# Substitutions in a minibinder against a DUF255 domain-containing protein

A tryptophan in a Cys-Pro-Trp-Cys motif is the landmark of this site on the target, a DUF255 domain-containing protein. Nearby runs a nonpolar loop of valines and prolines. Every structure described here, and every gain, loss or tie, is a computational estimate rather than a measurement.

Target sequence: MKNIILILLFSVFVFADGYRDFAESMSYETSYEVALKRAKEQKKNLMVLMVTNYCPWCSKFEKKTLMDADIDRAIKAKYIPLIINKEEKEFPSFLNVPVVPTTFFIEASTEKPFHQSVGFSNKIDFKNLLDALK

Starting binder, 89 residues: DKEKEKVLKKAMKLFFDGGFMFPPEMQEKILKKYSLETLKLFHEFAKKVKREGKKNKQLRKNLVKVIKAIGNNMDDKSFEKMLKEFLSQ

A model of the two together, with the target as the first chain:
Amino acid sequence: MKNIILILLFSVFVFADGYRDFAESMSYETSYEVALKRAKEQKKNLMVLMVTNYCPWCSKFEKKTLMDADIDRAIKAKYIPLIINKEEKEFPSFLNVPVVPTTFFIEASTEKPFHQSVGFSNKIDFKNLLDALK
Amino acid sequence: DKEKEKVLKKAMKLFFDGGFMFPPEMQEKILKKYSLETLKLFHEFAKKVKREGKKNKQLRKNLVKVIKAIGNNMDDKSFEKMLKEFLSQ
Repeated sequence: MKNIILILLFSVFVFADGYRDFAESMSYETSYEVALKRAKEQKKNLMVLMVTNYCPWCSKFEKKTLMDADIDRAIKAKYIPLIINKEEKEFPSFLNVPVVPTTFFIEASTEKPFHQSVGFSNKIDFKNLLDALK
Repeated sequence: DKEKEKVLKKAMKLFFDGGFMFPPEMQEKILKKYSLETLKLFHEFAKKVKREGKKNKQLRKNLVKVIKAIGNNMDDKSFEKMLKEFLSQ
């Protein structure tokens, strides 16, 4: 009885989502529809980070690159940032990629991706990408 | 099939070393979908990407095509043909 209860409580803690903690601390959206609406209101495009529950490279990208203050400011100057966990959230089918992390840059008015970046990117490379994109 | 699992695991490690991963459910789909012959080519392709991908722009474009083919559920024979073509470049 007690062991079953402890296992259930532990399972709940294991499913406590680090991506939602990242989203809250970094003010990332977690709903595509909400992010799209805000992007249109603010006349910005979307940046969508696709992740899963067990993704060490996703965590490294978040911590080493996306949490950097200069990178975060550069992102938010042009985009509404959105993070989606493929296992826990509904999303448009065109964001369904077979690898993680994957970053999409999407024109809000047409919902057409104009760039897709596969995998981890360090601060220097990511900043260069942001500077090259619209 | 244990031989397919071994070959796939080697390919997955090479991609992981490159900064990304196929989630477990995608790995299961790949394992079920593709023959041992195709998975051996996939492993050879992963080795080429790790060895040459940084300095070979066409190979990086081909990697994106391989990822899209898997995501679009390309059939075994077509995928085998694609991998053979990319390995010959």

The binder meets target Trp57 with Phe16, in helix 1. The following loop makes backbone hydrogen bonds to target Phe120 and Val100, while its side chains, with others from helices 2 and 4, cover target Pro98, Val99 and Val118. Each round alters the working design, the best one so far.

## Round 1: F20H

Binder Phe20, in the loop, rests against target Val99 and Val118. With histidine there, the binder is predicted to bind far more weakly than the working design, which stays. No reliable pose emerges, but a polar ring probably makes a poor partner for two valines.

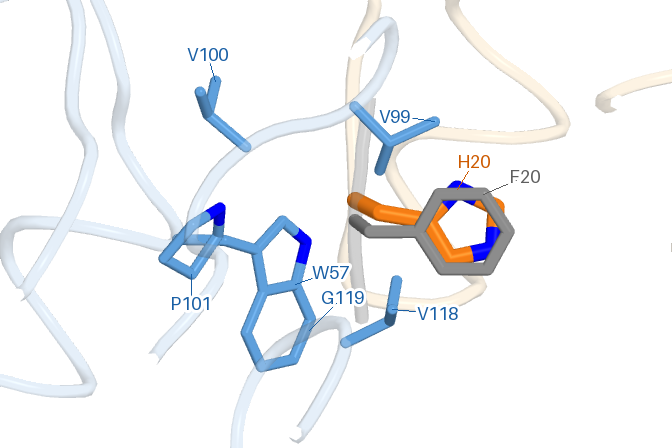
F20H, with the old side chain gray, the new one orange and target residues, including Val99 and Val118, blue. Only one of the repeated predictions is pictured each time, with dashes for its possible hydrogen bonds; the text counts only contacts that most of the models share.

## Round 2: G19D+F22L

Binder Gly19 shares a backbone hydrogen bond with target Phe120, and Phe22, in the same loop, covers target Pro98 and Val99. With aspartate and leucine in their places, predicted binding deteriorates sharply, and the pair is dropped. The binder cannot be placed with confidence, and either substitution could be responsible.

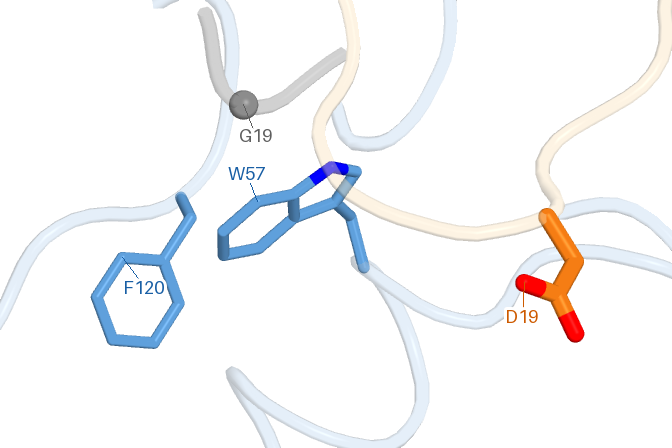
G19D near target Trp57 and Phe120, with the variant overlaid on the earlier pose.

## Round 3: F22M+I70F

Binder Phe22, over target Pro98 and Val99, becomes methionine, while Ile70 in helix 4, which only grazes Pro98, becomes phenylalanine. Together they produce a large loss in computed binding and are discarded. The pose is uncertain; losing one ring or crowding in another might explain it.

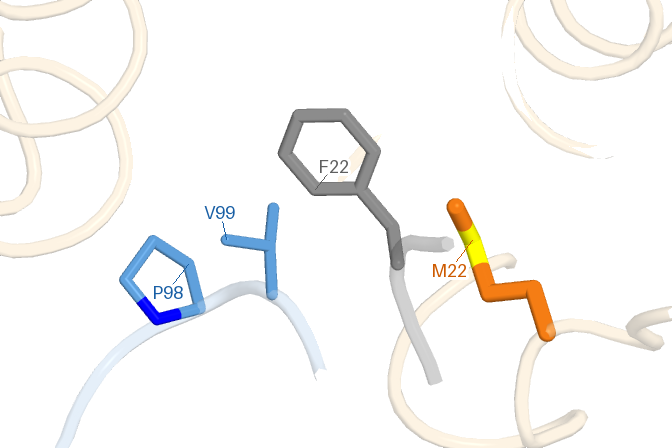
F22M beside target Pro98 and Val99, with the variant superposed on the earlier pose.

## Round 4: F16R+M26L

Binder Phe16 leans on target Trp57 and hydrogen-bonds to it through the backbone, while Met26 in helix 2 touches target Pro98. If they become arginine and leucine, the predicted verdict is severe impairment, so neither is kept. There is no dependable pose. A charge beside the tryptophan is one suspect, but the leucine cannot be excluded.

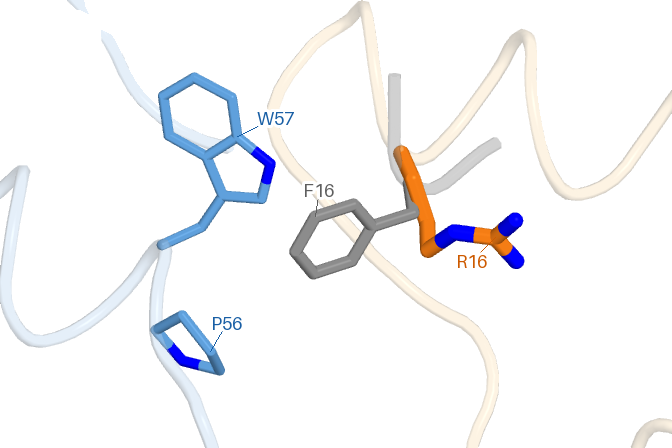
F16R beside target Pro56 and Trp57.

## Round 5: G19Y

Binder Gly19, the backbone partner of target Phe120, now changes alone, to tyrosine. This binder is expected to bind far more weakly and is set aside. It has no convincing pose. The loop may need glycine's small size, or backbone angles that other residues adopt reluctantly.

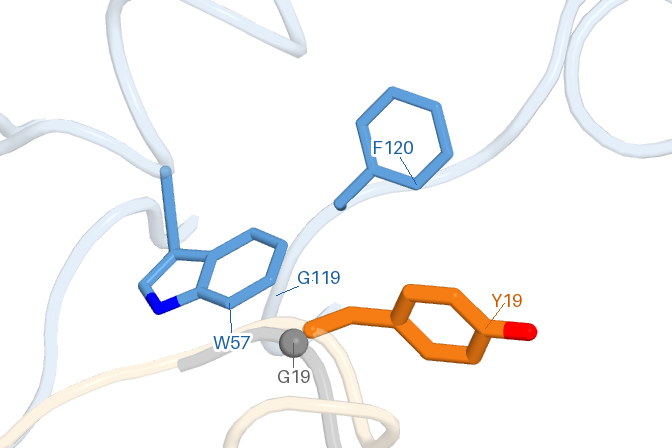
G19Y near target Trp57, Gly119 and Phe120.

## Round 6: F16V

Valine replaces the binder's Phe16, whose ring lies against target Trp57. Modelled binding deteriorates greatly, and phenylalanine stays. Val16 keeps the backbone hydrogen bond but loses the packing, which suggests that the side chain must be large enough to reach the indole.

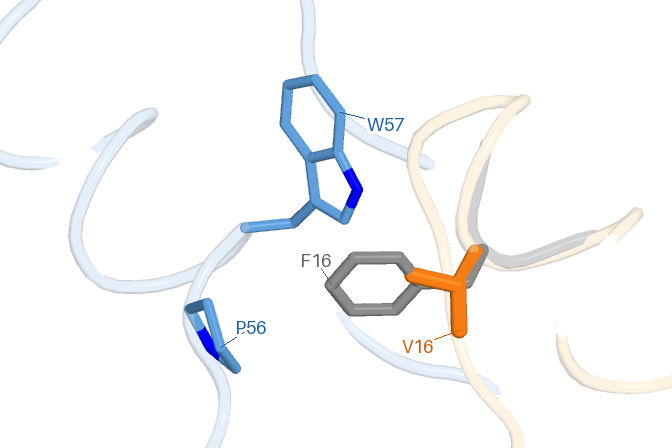
F16V next to target Pro56 and Trp57.

## Round 7: N73G

Binder Asn73 sits in a loop after helix 4 and has no lasting contact with the target. Glycine here produces a gain in predicted binding, and N73G joins the working design. Gly73 makes no steady contact either, so the interface does not explain the result.

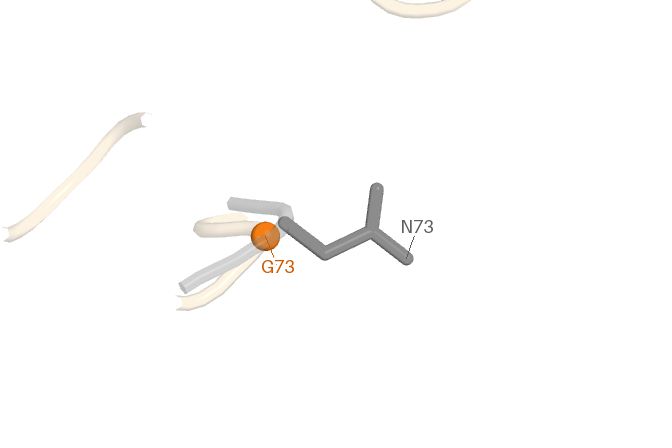
N73G, with no target residue near enough to draw.

## Round 8: M21L

In the working design, loop residue Met21 makes a backbone hydrogen bond with target Val100. If leucine is introduced, the computed verdict is impairment, so methionine remains. Leu21 keeps the bond and adds packing against target Cys55 and Val100. Those contacts do not account for the loss, though a branched side chain may fit less comfortably.

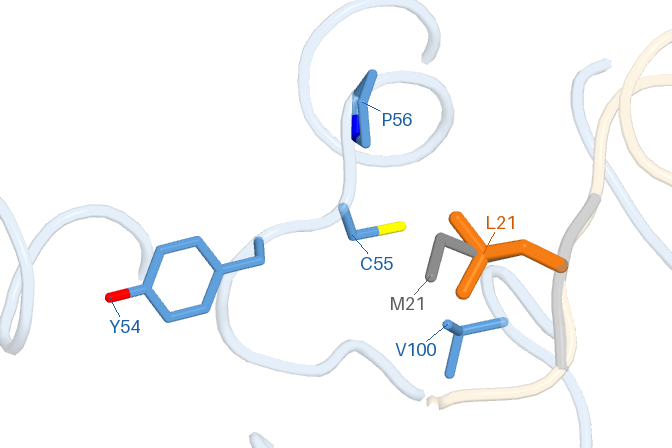
M21L among target Tyr54, Cys55, Pro56 and Val100.

## Round 9: F16Y

Binder Phe16, against target Trp57, acquires a hydroxyl. This binder is predicted to bind about as strongly as the working design, which keeps phenylalanine. Tyr16 preserves both the packing and the backbone hydrogen bond. Set beside the valine result, this suggests that a broad aromatic face is what counts.

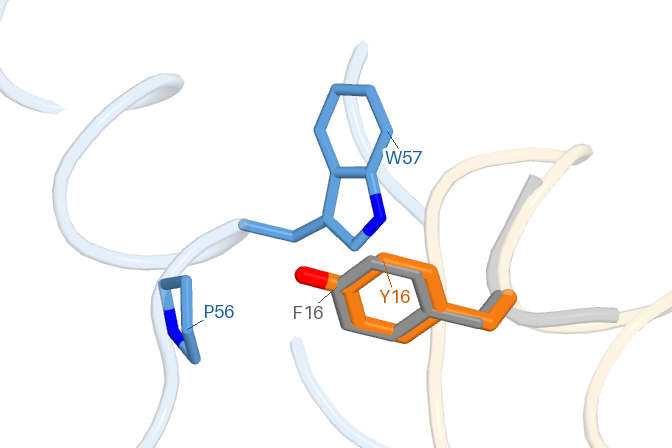
F16Y alongside target Pro56 and Trp57.

## Round 10: P23R

Pro23, in the binder's loop, brushes target Thr52, Pro98, Val99 and Val100. With arginine, predicted binding deteriorates, and proline is retained. Arg23 lies against target Thr52, Lys86 and Pro98 and hydrogen-bonds to the backbones of Val97 and Pro98. It also brings positive charge close to Lys86, and that repulsion, or the loss of proline's rigidity, may outweigh the added contacts.

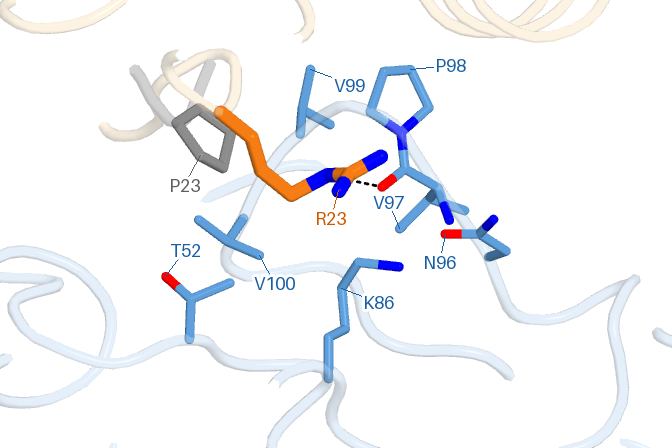
P23R with target Thr52, Lys86, Val97 and Pro98.

## Round 11: M26E

Binder Met26 reaches from helix 2 to target Pro98. Glutamate in its place produces a gain in modelled binding and is carried forward with N73G. Glu26 still touches Pro98 and forms a salt bridge with target Lys86, while binder Pro23 settles against target Thr52 and Val100. Pairing with the lysine is the likely benefit.

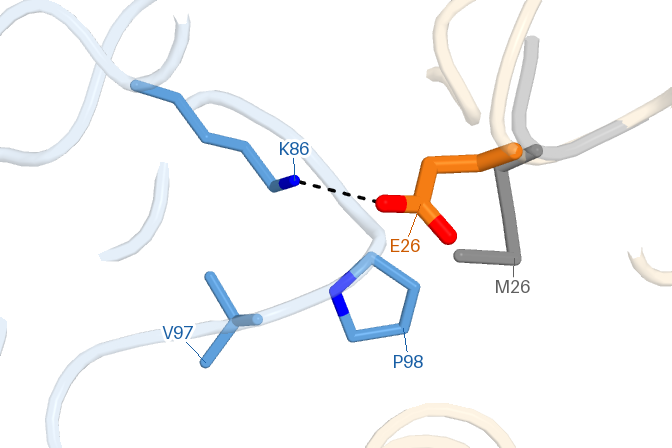
M26E near target Lys86, Val97 and Pro98.

## Round 12: F16L+F22H

Binder Phe16 now contacts target Pro56 as well as Trp57, and binder Phe22 covers target Pro98 and Val99. If leucine and histidine replace them, the prediction is heavy impairment, and both phenylalanines stay. No trustworthy pose results. Two nonpolar contacts are probably disturbed at once, and their effects cannot be separated.

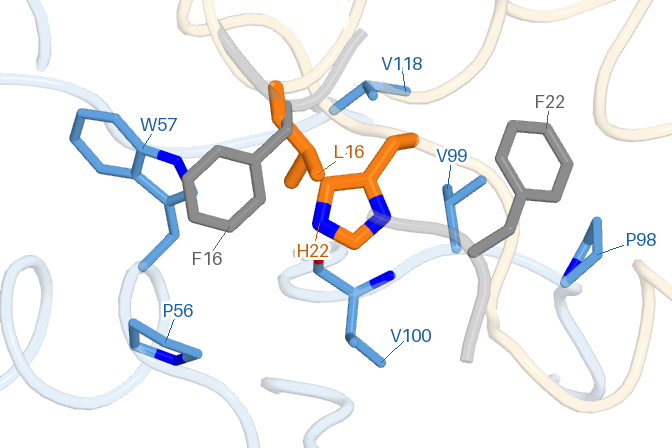
F16L+F22H overlaid on the earlier pose, with target Pro56, Trp57, Pro98 and Val99.

## Round 13: F20M

Binder Phe20, on target Val99 and Val118, becomes methionine. This binder is computed to bind about as well as the working design, so Phe20 stays. Met20 touches both valines; binder Met21 gains contact with target Cys55 and Val100, and binder Phe16 loses target Pro56. Given the histidine result, this position seems to need nonpolar bulk more than a ring.

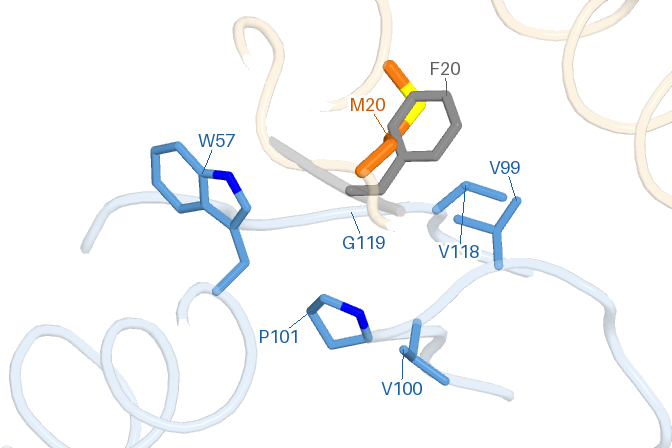
F20M amid target residues including Val99, Pro101 and Val118.

## Round 14: E26Q

Binder Glu26, which pairs with target Lys86 and touches Pro98, becomes glutamine. Predicted binding deteriorates, and glutamate is kept. Gln26 holds the Pro98 contact but loses the salt bridge. Elsewhere, binder Pro23 loses target Val100 and binder Met21 gains target Cys55. Since glutamine has nearly the same shape as glutamate, this is good evidence that the charge matters.

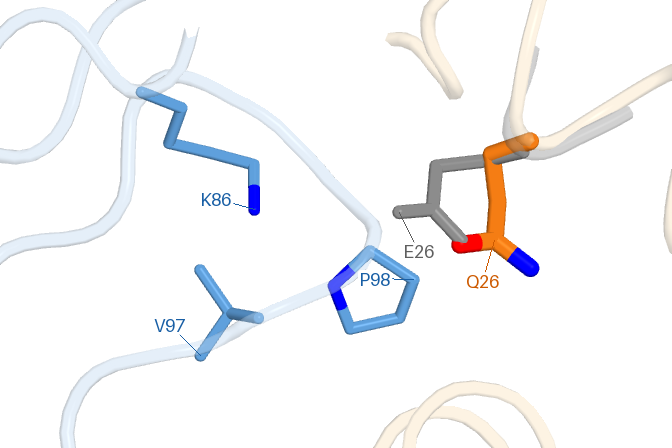
E26Q near target Lys86, Val97 and Pro98.

## Round 15: G19F+P23M

Binder Gly19 bonds to the backbone of target Phe120, and binder Pro23 rests on target Thr52 and Val100. Phenylalanine and methionine here produce a large loss in expected binding and are not adopted.

Phe19 keeps the bond and touches target Trp57 and Phe120. Met23 contacts target Thr52, Lys86 and Val100 and makes a backbone hydrogen bond with Pro98. However, binder Glu26 loses its salt bridge and binder Ile70 its contact with Pro98. The added bulk may displace more useful interactions, though neither substitution can be singled out.

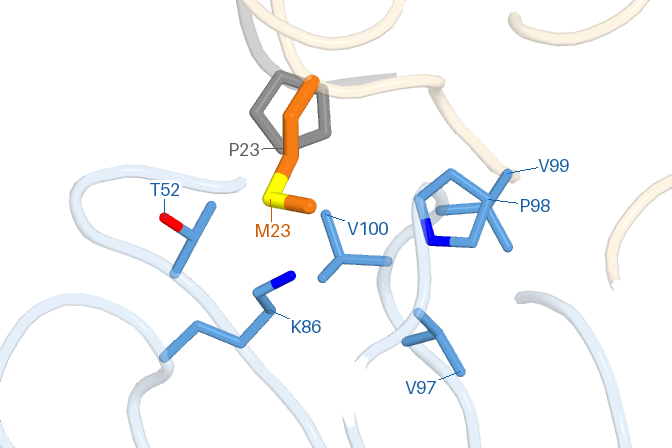
P23M with target Thr52, Lys86, Pro98 and Val100.

## Round 16: I67V+K68N

In binder helix 4, Ile67 contacts target Pro98, Val99 and Val118, while Lys68 scarcely reaches target Gln116. If valine and asparagine are introduced, the predicted verdict is improvement, and both are kept. Val67 retains Pro98 and Val99 but gives up Val118, which binder Leu63 now touches, and Asn68 hydrogen-bonds to Gln116. The helix may seat better, but the credit belongs to the pair.

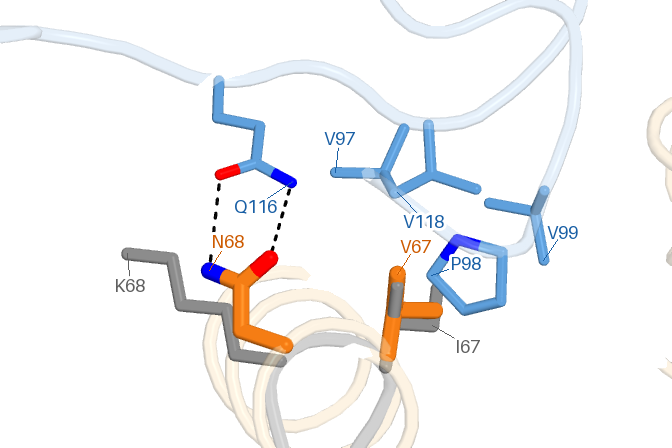
I67V+K68N facing target Pro98, Val99, Gln116 and Val118.

## The resulting design: M26E+I67V+K68N+N73G

The best design overall carries these four substitutions. It is predicted to bind far better than the starting binder, and its interface is modelled with confidence.

Final sequence: DKEKEKVLKKAMKLFFDGGFMFPPEEQEKILKKYSLETLKLFHEFAKKVKREGKKNKQLRKNLVKVVNAIGNGMDDKSFEKMLKEFLSQ

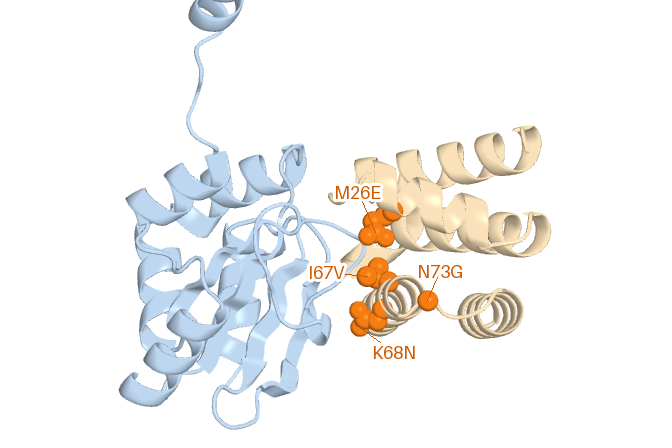
The whole final complex, with the target pale blue, the binder pale orange and side chains that differ from the start as orange spheres.

## What this target wants from a binder

The predictions favor a loop whose backbone, at binder positions 19 and 21, bonds to target Phe120 and Val100, with nonpolar side chains around it. They prefer an aromatic ring at 16 against target Trp57, and phenylalanine or methionine at 20 against target Val99 and Val118. Binder Gly19, Met21 and Pro23 fare better than the replacements tried. Phe22, over target Pro98 and Val99, also looks worth keeping, although it is never changed alone.

Around that core, the predictions favor a negative charge at binder position 26 for target Lys86, and valine at 67 together with asparagine at 68, facing the target's nonpolar loop and Gln116 respectively. They also favor glycine at 73, for reasons the contacts leave open. They disfavor a small side chain at 16, bulk at 19, a polar ring at 20 and arginine at 23, beside the target's lysine. Extra contacts alone are a poor guide, since several variants add them and are still predicted to bind more weakly.